# Designing a minibinder for a DUF1642 protein

The target is a DUF1642 domain-containing protein from Nocardiopsaceae.

Target sequence: MTRHPIGNMDAIQQQEILKEIGGLILGDHPEKGEHLVYEMMKVAGYGSARLTAEYENGESERISPPAAVIGMANRLRAGMYQEGKGTWFSMKYVITRPSSYTVEFNYDDRPTYQFAPEPDLYVEDLKRFPRDPENIPEWLQEELRKAEAEQG

Starting binder: EEEEEEEEEELEEEGFLIYVREMVYTRDGVEREKKRFSPKGRNSAIIRAIREAIREMRRKGEERVFFQFFREDENGNYRIIYIEIRLTPKKKQ

This is the structural model for those sequences.
Amino acid sequence: MTRHPIGNMDAIQQQEILKEIGGLILGDHPEKGEHLVYEMMKVAGYGSARLTAEYENGESERISPPAAVIGMANRLRAGMYQEGKGTWFSMKYVITRPSSYTVEFNYDDRPTYQFAPEPDLYVEDLKRFPRDPENIPEWLQEELRKAEAEQG
Amino acid sequence: EEEEEEEEEELEEEGFLIYVREMVYTRDGVEREKKRFSPKGRNSAIIRAIREAIREMRRKGEERVFFQFFREDENGNYRIIYIEIRLTPKKKQ
Repeated sequence: MTRHPIGNMDAIQQQEILKEIGGLILGDHPEKGEHLVYEMMKVAGYGSARLTAEYENGESERISPPAAVIGMANRLRAGMYQEGKGTWFSMKYVITRPSSYTVEFNYDDRPTYQFAPEPDLYVEDLKRFPRDPENIPEWLQEELRKAEAEQG
Repeated sequence: EEEEEEEEEELEEEGFLIYVREMVYTRDGVEREKKRFSPKGRNSAIIRAIREAIREMRRKGEERVFFQFFREDENGNYRIIYIEIRLTPKKKQ
């Protein structure tokens, strides 16, 4: 019907989504890897995701990320918005078997896209998830300037 | 159970086979439809990303990778472009 609600997601709601993400990943890959590393990044409506299984011997393999995690991550990203501070640009979610996990959210570093988004997507994202000027990192200011230069 | 040669997968690049699919989901993760994806319709951006992935695969000695690009619309529904790149199993005879 409509996009996910912006902001006002409390810690309990966040924890519930994070647990469900882990369940989806473990359900799709019940015996691959000791660690499962899910990486997702997004700006405006564009994003990418990957999943890596890591083994005790130091080997790793890229495996198929579950599609349903994207919807859960989109909900989490919108709900975690904080006025003036924006929301995160990427998430790294690491499962250690049998079911423990850690999660890191990236608010301030340039996300490492395989194919970089066009600058105007960052303008679009900041219209939806505004940041106070002091919370706009240098690399993001550069993207905004590029978008302004490309007007026309 | 075998890899079928997909007719919608016309791409072979530098010794790798590329399988691309597009699928649409509701915002809650319910699959709606499967679409054939044509790289020509997606322009050079996706092709460029695929070529960079192949270069990285060669450097690392990887034979198979999966990754996804996705777009979320105004209703929260999303479409995923699934990309699988696999080293060509060249077999003659």

All structures and binding outcomes here are computed rather than measured, so experiments might disagree.

## Step 1

Would you expect swapping F to Y at binder positions 66, 69 and 70 to help engage the target?

Prediction: No, it should hinder engagement. The starting design remains the baseline, the best so far, on which each step builds.

Binder Y70 gains a hydrogen bond to target N74 but loses the packing F70 has against target M40, K42 and S48. Binder Y66 and Y69 add contacts with target R62 and F115, respectively. The hydroxyl may fit poorly at position 70, though that swap is not isolated.

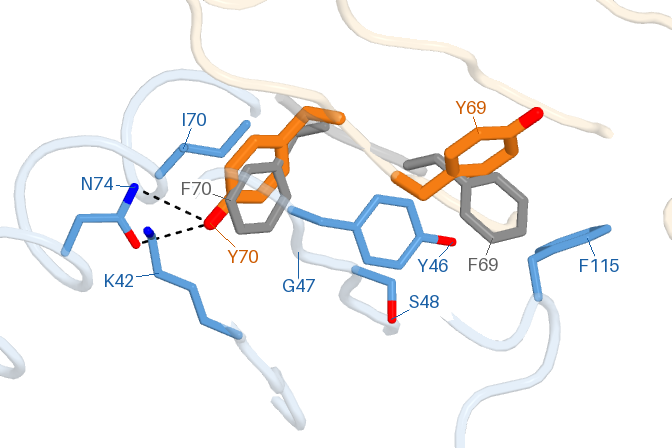
F to Y at positions 69 and 70, with old side chains gray, new ones orange, and target residues including K42, N74 and F115 blue. Throughout, dashed lines are the polar contacts of just the one model drawn; the text follows the consensus of the predictions, so the two can differ.

## Step 2

Would R to E at position 71, E to G at 74 and G to E at 76 compromise the binder's hold?

Prediction: Yes, probably severely. The baseline stays.

The original residues only graze the target, yet binder R27 also loses its contacts with target T2, R3 and H4. Glycine permits unusual backbone angles, so moving it may disturb the turn between binder strands 4 and 5.

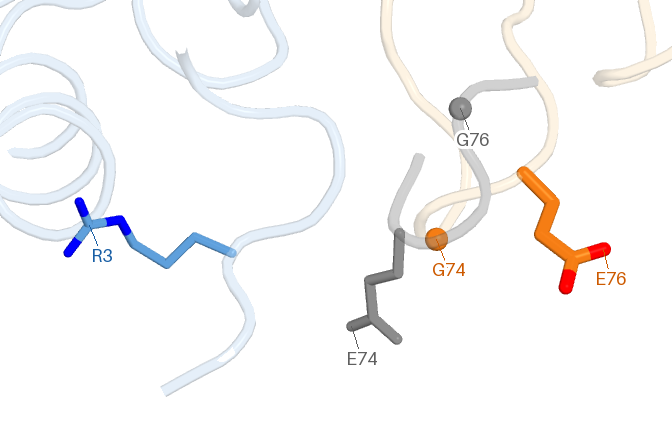
E to G at position 74 and G to E at 76, with target R3.

## Step 3

Are R to G at position 27, R to E at 48, Y to P at 78 and I to A at 80 together positive, negative or null for affinity?

Prediction: Strongly negative, most likely. None is kept.

In binder strand 5, P78 loses tyrosine's hydrogen bonds to the backbone of target A67 and G71, while A80 scarcely reaches target A67 and I70. Binder G27 and E48 make no lasting contact. Proline may distort the strand while alanine leaves the target helix poorly covered.

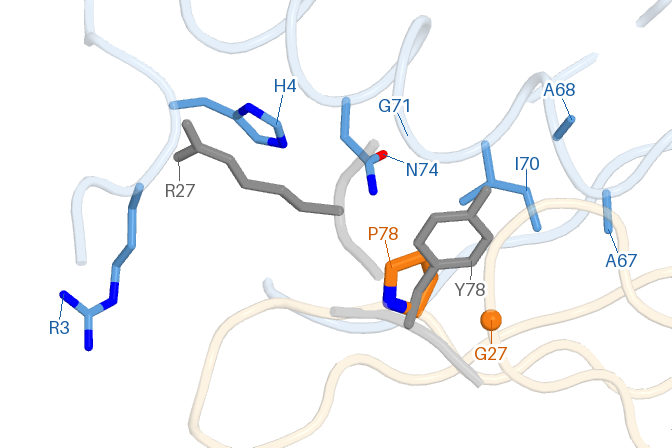
Y to P at position 78 and R to G at 27, with target R3, H4, A67 and G71.

## Step 4

Do E to K at position 62, F to M at 67, F to L at 69 and Y to Q at 78 give the target a stronger partner?

Prediction: No, a much weaker one. The baseline stands.

The variant cannot be placed reliably on the target, so its contacts explain nothing. The swaps remove aromatic rings, including binder F69 against target Y46 and S48, and binder Y78 against the target helix, but none can be blamed individually.

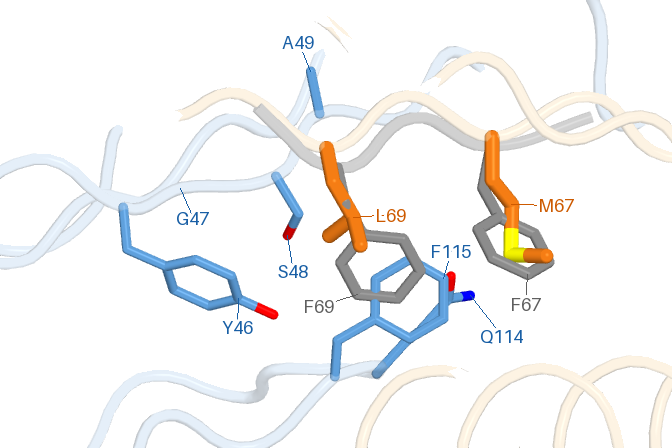
F to M at position 67 and F to L at 69, with target Y46, S48 and F115.

## Step 5

Would E to D at position 56, F to Y at 69, E to Y at 72 and N to D at 75 be a step backward?

Prediction: Yes, modelled binding worsens sharply. These swaps are dropped.

No dependable bound structure emerges. In the baseline, binder E72 forms salt bridges with target K42 and R128. Neutral tyrosine cannot replace them, which is one plausible cause.

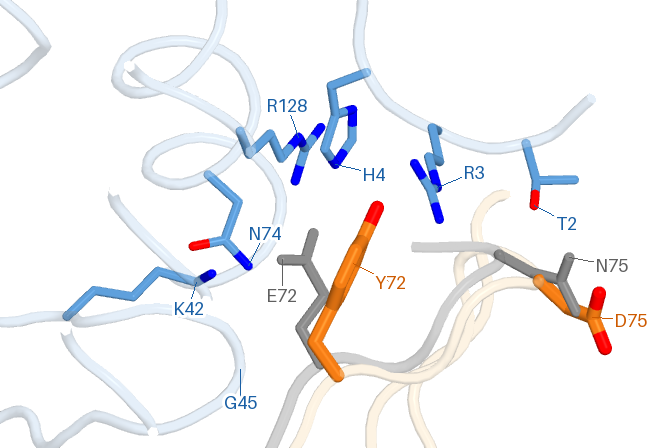
E to Y at position 72 and N to D at 75, with target R3, K42 and R128.

## Step 6

True or false: R to W at position 27, F to H at 67, R to Q at 71 and E to Q at 72 would outperform the baseline?

Prediction: False, the variant would fall far short and is set aside.

Binder Q72 hydrogen-bonds to target K42, but the salt bridges vanish. Binder W27 trades hydrogen bonds for packing at the target's N-terminus, and binder H67 bonds to target Q114. Glutamine resembles glutamate without its charge, so this again suggests that charge matters at position 72.

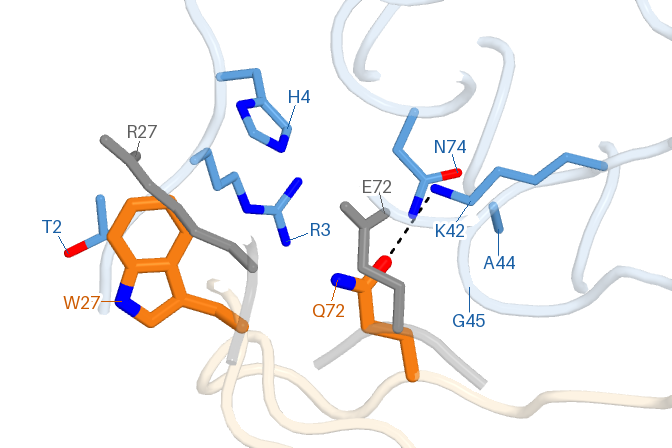
E to Q at position 72 and R to W at 27, with target T2, H4 and K42.

## Step 7

Would you expect Y to L at position 25, A to K at 49, F to I at 66 and Q to V at 68 to help engagement?

Prediction: Yes, it should help. This variant becomes the baseline.

In strand 4, binder V68 keeps the backbone pairing with target A49 and adds packing there, giving up a hydrogen bond to target P65. The backbone of binder I66 gains a bond to target R62. Valine and isoleucine branch near the backbone and favor strands, which may steady this pairing.

Credit is shared: binder L25 shifts from target A67 to A68, while binder K49 retains contact with target F115.

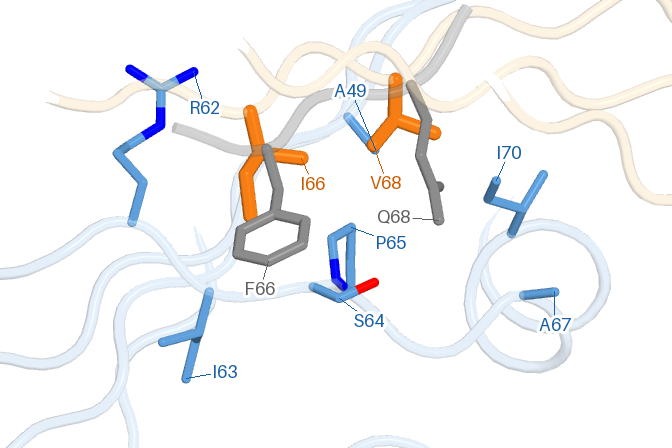
Q to V at position 68 and F to I at 66, with target A49, R62 and P65.

## Step 8

Would R to G at position 27, V to A at 65 and F to Y at 67 loosen the binder's hold?

Prediction: Unlikely; the expected hold is about the same. The baseline stays.

Binder G27 loses the hydrogen bond to target T2, suggesting that this loop contact is dispensable. Binder A65 still brushes target R62, and binder Y67 rests on target Q114 as phenylalanine does.

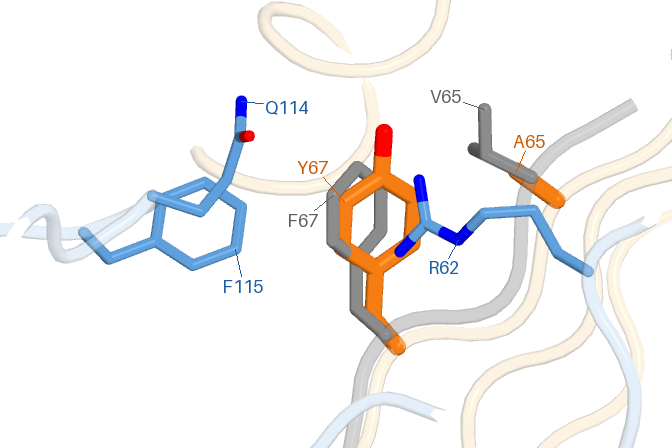
F to Y at position 67 and V to A at 65, with target R62 and Q114.

## Step 9

How would you rate R to M at position 27, I to L at 66, R to E at 71 and E to R at 74 for affinity?

Prediction: Null, most likely. None carries forward.

Binder L66 preserves the backbone bond to target R62, and binder M27 lies against the target's N-terminus. Binder E71 loses packing with target Y46, and binder R74 loses the bond to target T2. Tolerance of E71 here points toward the glycine swaps in step 2, although the baseline differs.

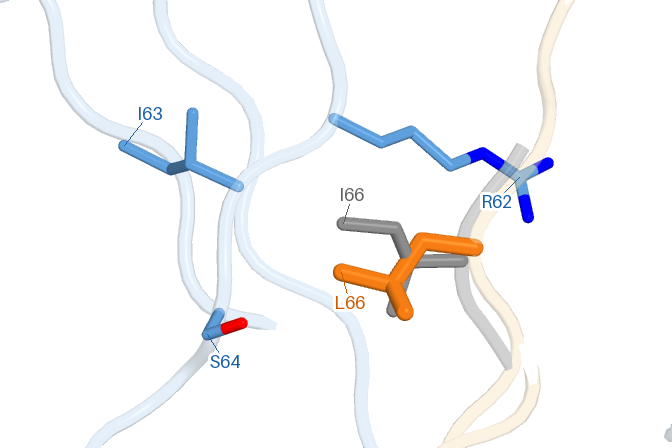
I to L at position 66, with target R62, I63 and S64.

## Step 10

Do E to Q at position 31, F to L at 69 and R to N at 71 make a stronger partner?

Prediction: No, a roughly equivalent one. The baseline is unchanged.

Binder L69 loses target S48 but still meets target F115, so a nonaromatic hydrophobic side chain appears sufficient. Binder Q31 and N71 only skim the surface.

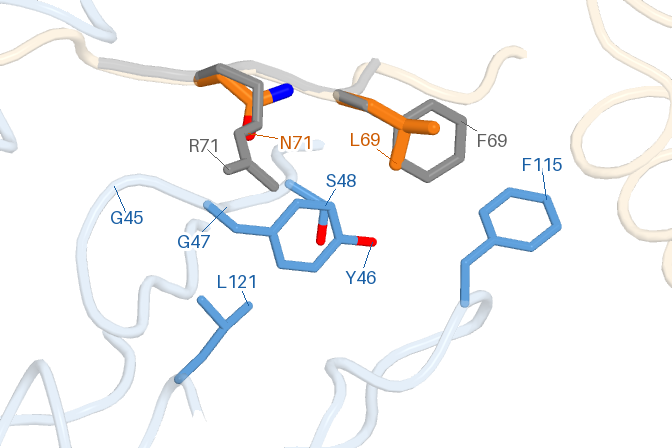
F to L at position 69 and R to N at 71, with target Y46, S48 and F115.

## Step 11

Would R to K at position 21, N to Y at 75 and Y to L at 78 set the binder back?

Prediction: No, it is more like standing still. The baseline remains.

Binder K21 loses arginine's hydrogen bond to target S64, and binder Y75 stays peripheral. Binder L78 keeps only target I70. Tyrosine therefore seems optional at position 78 in this baseline.

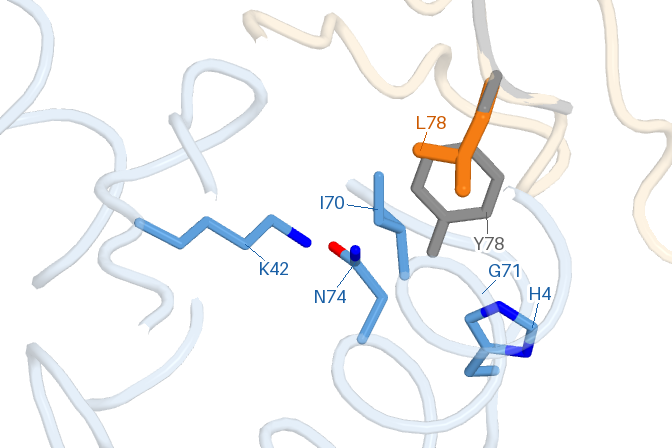
Y to L at position 78, with target H4, I70, G71 and N74.

## Step 12

True or false: L to F at position 25, E to D at 31 and E to N at 74 would beat the baseline?

Prediction: False, the variant would underperform and is dropped.

Binder F25 still meets target A68, the shorter binder D31 loses a glancing contact, and binder N74 loses the backbone bond to target T2. That bond also disappears in step 9 without penalty, so the contacts offer no clear explanation.

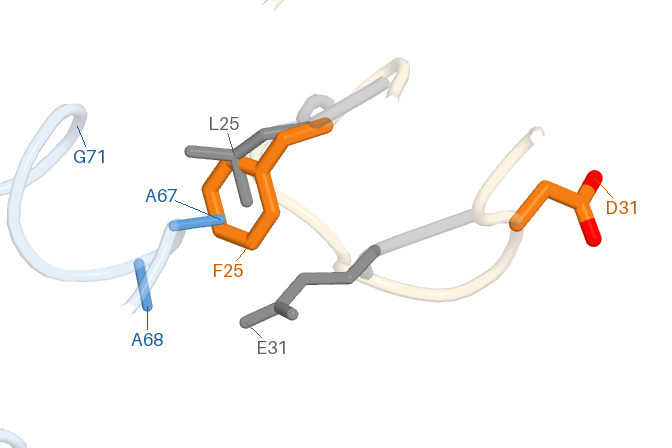
L to F at position 25 and E to D at 31, with target A67 and A68.

## Step 13

Should I to L at position 66, F to V at 70 and E to Y at 74 help engage the target?

Prediction: No, engagement seems unaffected. The baseline stands.

Binder V70 covers much less surface than phenylalanine, yet keeps the backbone pairing with target G47 and packing with target I70. Binder L66 retains its bond to target R62. New packing between binder Y74 and target R3 may offset some loss.

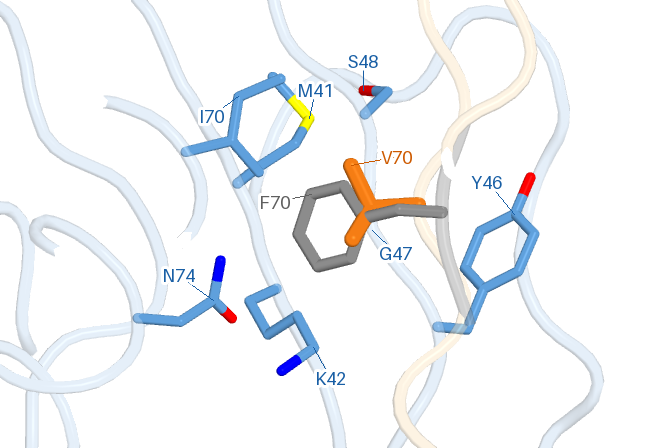
F to V at position 70, with target K42, G47 and I70.

## Step 14

Would V to T at position 65, F to R at 69, F to W at 70 and E to T at 74 compromise the hold?

Prediction: Yes, probably badly. None is retained.

With no trustworthy arrangement of the complex, explanations are tentative. Binder R69 brings charge to a spot beside target F115, while binder W70 may be too bulky for the space by target M40, K42 and I70.

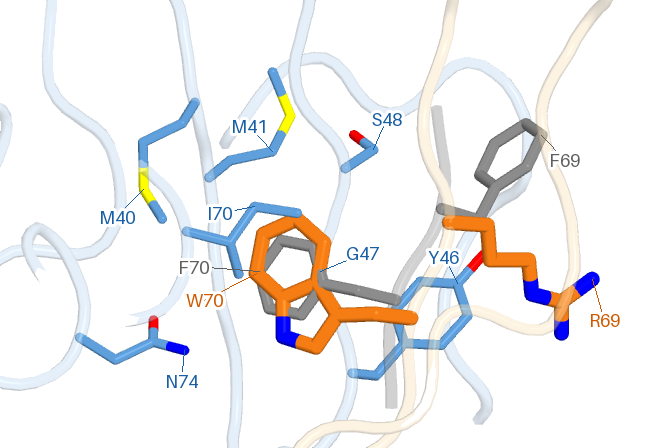
F to R at position 69 and F to W at 70, with target M40, S48 and I70.

## Step 15

Are R to Y at position 27, I to R at 66, G to L at 76 and Y to L at 82 positive, negative or null for affinity?

Prediction: Most likely very negative. The baseline stays.

Binder R66 loses the backbone bond and packing with target R62, perhaps through charge repulsion. Binder L82 lacks tyrosine's hydrogen bonds to the backbone of target P65 and A67. At the target's N-terminus, binder Y27 loses contact while binder L76 gains packing, though replacing glycine may again strain the turn.

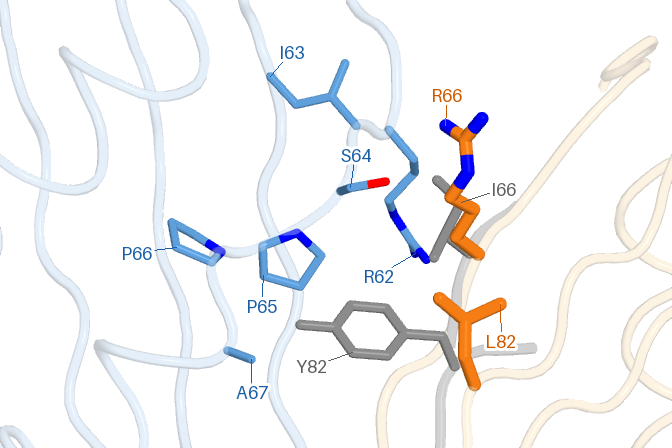
I to R at position 66 and Y to L at 82, with target R62, P65 and A67.

## Step 16

Do R to P at position 27, E to D at 63 and F to V at 67 give the target a stronger partner?

Prediction: Yes, a stronger one. This variant becomes the baseline.

Binder P27 nestles against target M1 instead of bonding to target T2. Binder V67 shifts from target Q114 to F115, while binder D63 stays out of contact. Proline may stiffen its loop and valine may suit strand 4, but neither is tested alone.

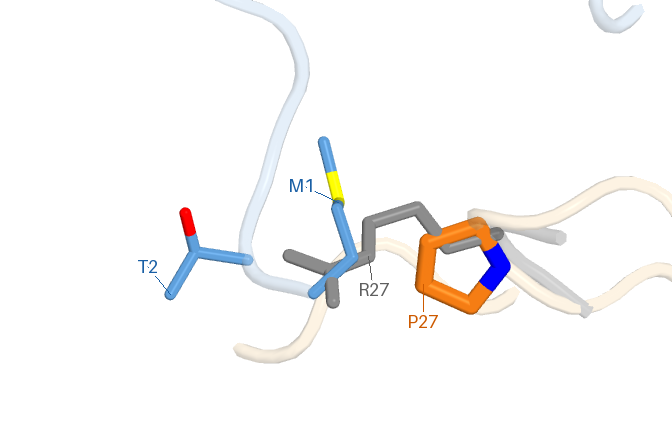
R to P at position 27, with target M1 and T2.

## What this target wants

The best predicted design combines the swaps from steps 7 and 16: EEEEEEEEEELEEEGFLIYVREMVLTPDGVEREKKRFSPKGRNSAIIRKIREAIREMRRKGEDRVIVVFFREDENGNYRIIYIEIRLTPKKKQ

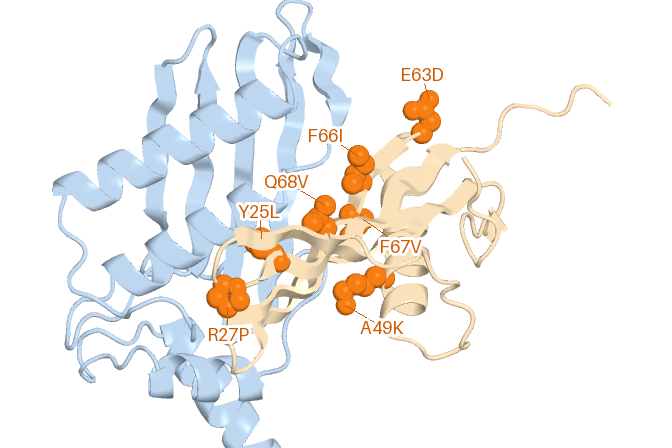
The final complex, with the target pale blue, the binder pale orange and changed side chains as orange spheres.

The predictions favor an interface built on binder strand 4, whose positions 68, 70 and 72 pair with the backbone of target A49, G47 and G45. Along that strand, they favor isoleucine or leucine at 66, valines at 67 and 68, phenylalanine or leucine at 69, and phenylalanine or valine at 70. Glutamate at 72 complements target K42 and R128.

In binder strand 5, they favor hydrophobic I80 against the target helix and Y82 for hydrogen bonds to the target backbone. Position 78 accepts tyrosine or leucine, and loop position 27 tolerates varied chemistry.

Because the swaps come in groups, the warnings are inferences. The predictions disfavor designs that lose the charge at binder position 72, place arginine at 66 or 69, enlarge F70, replace G76 or Y82, or put proline into strand 5.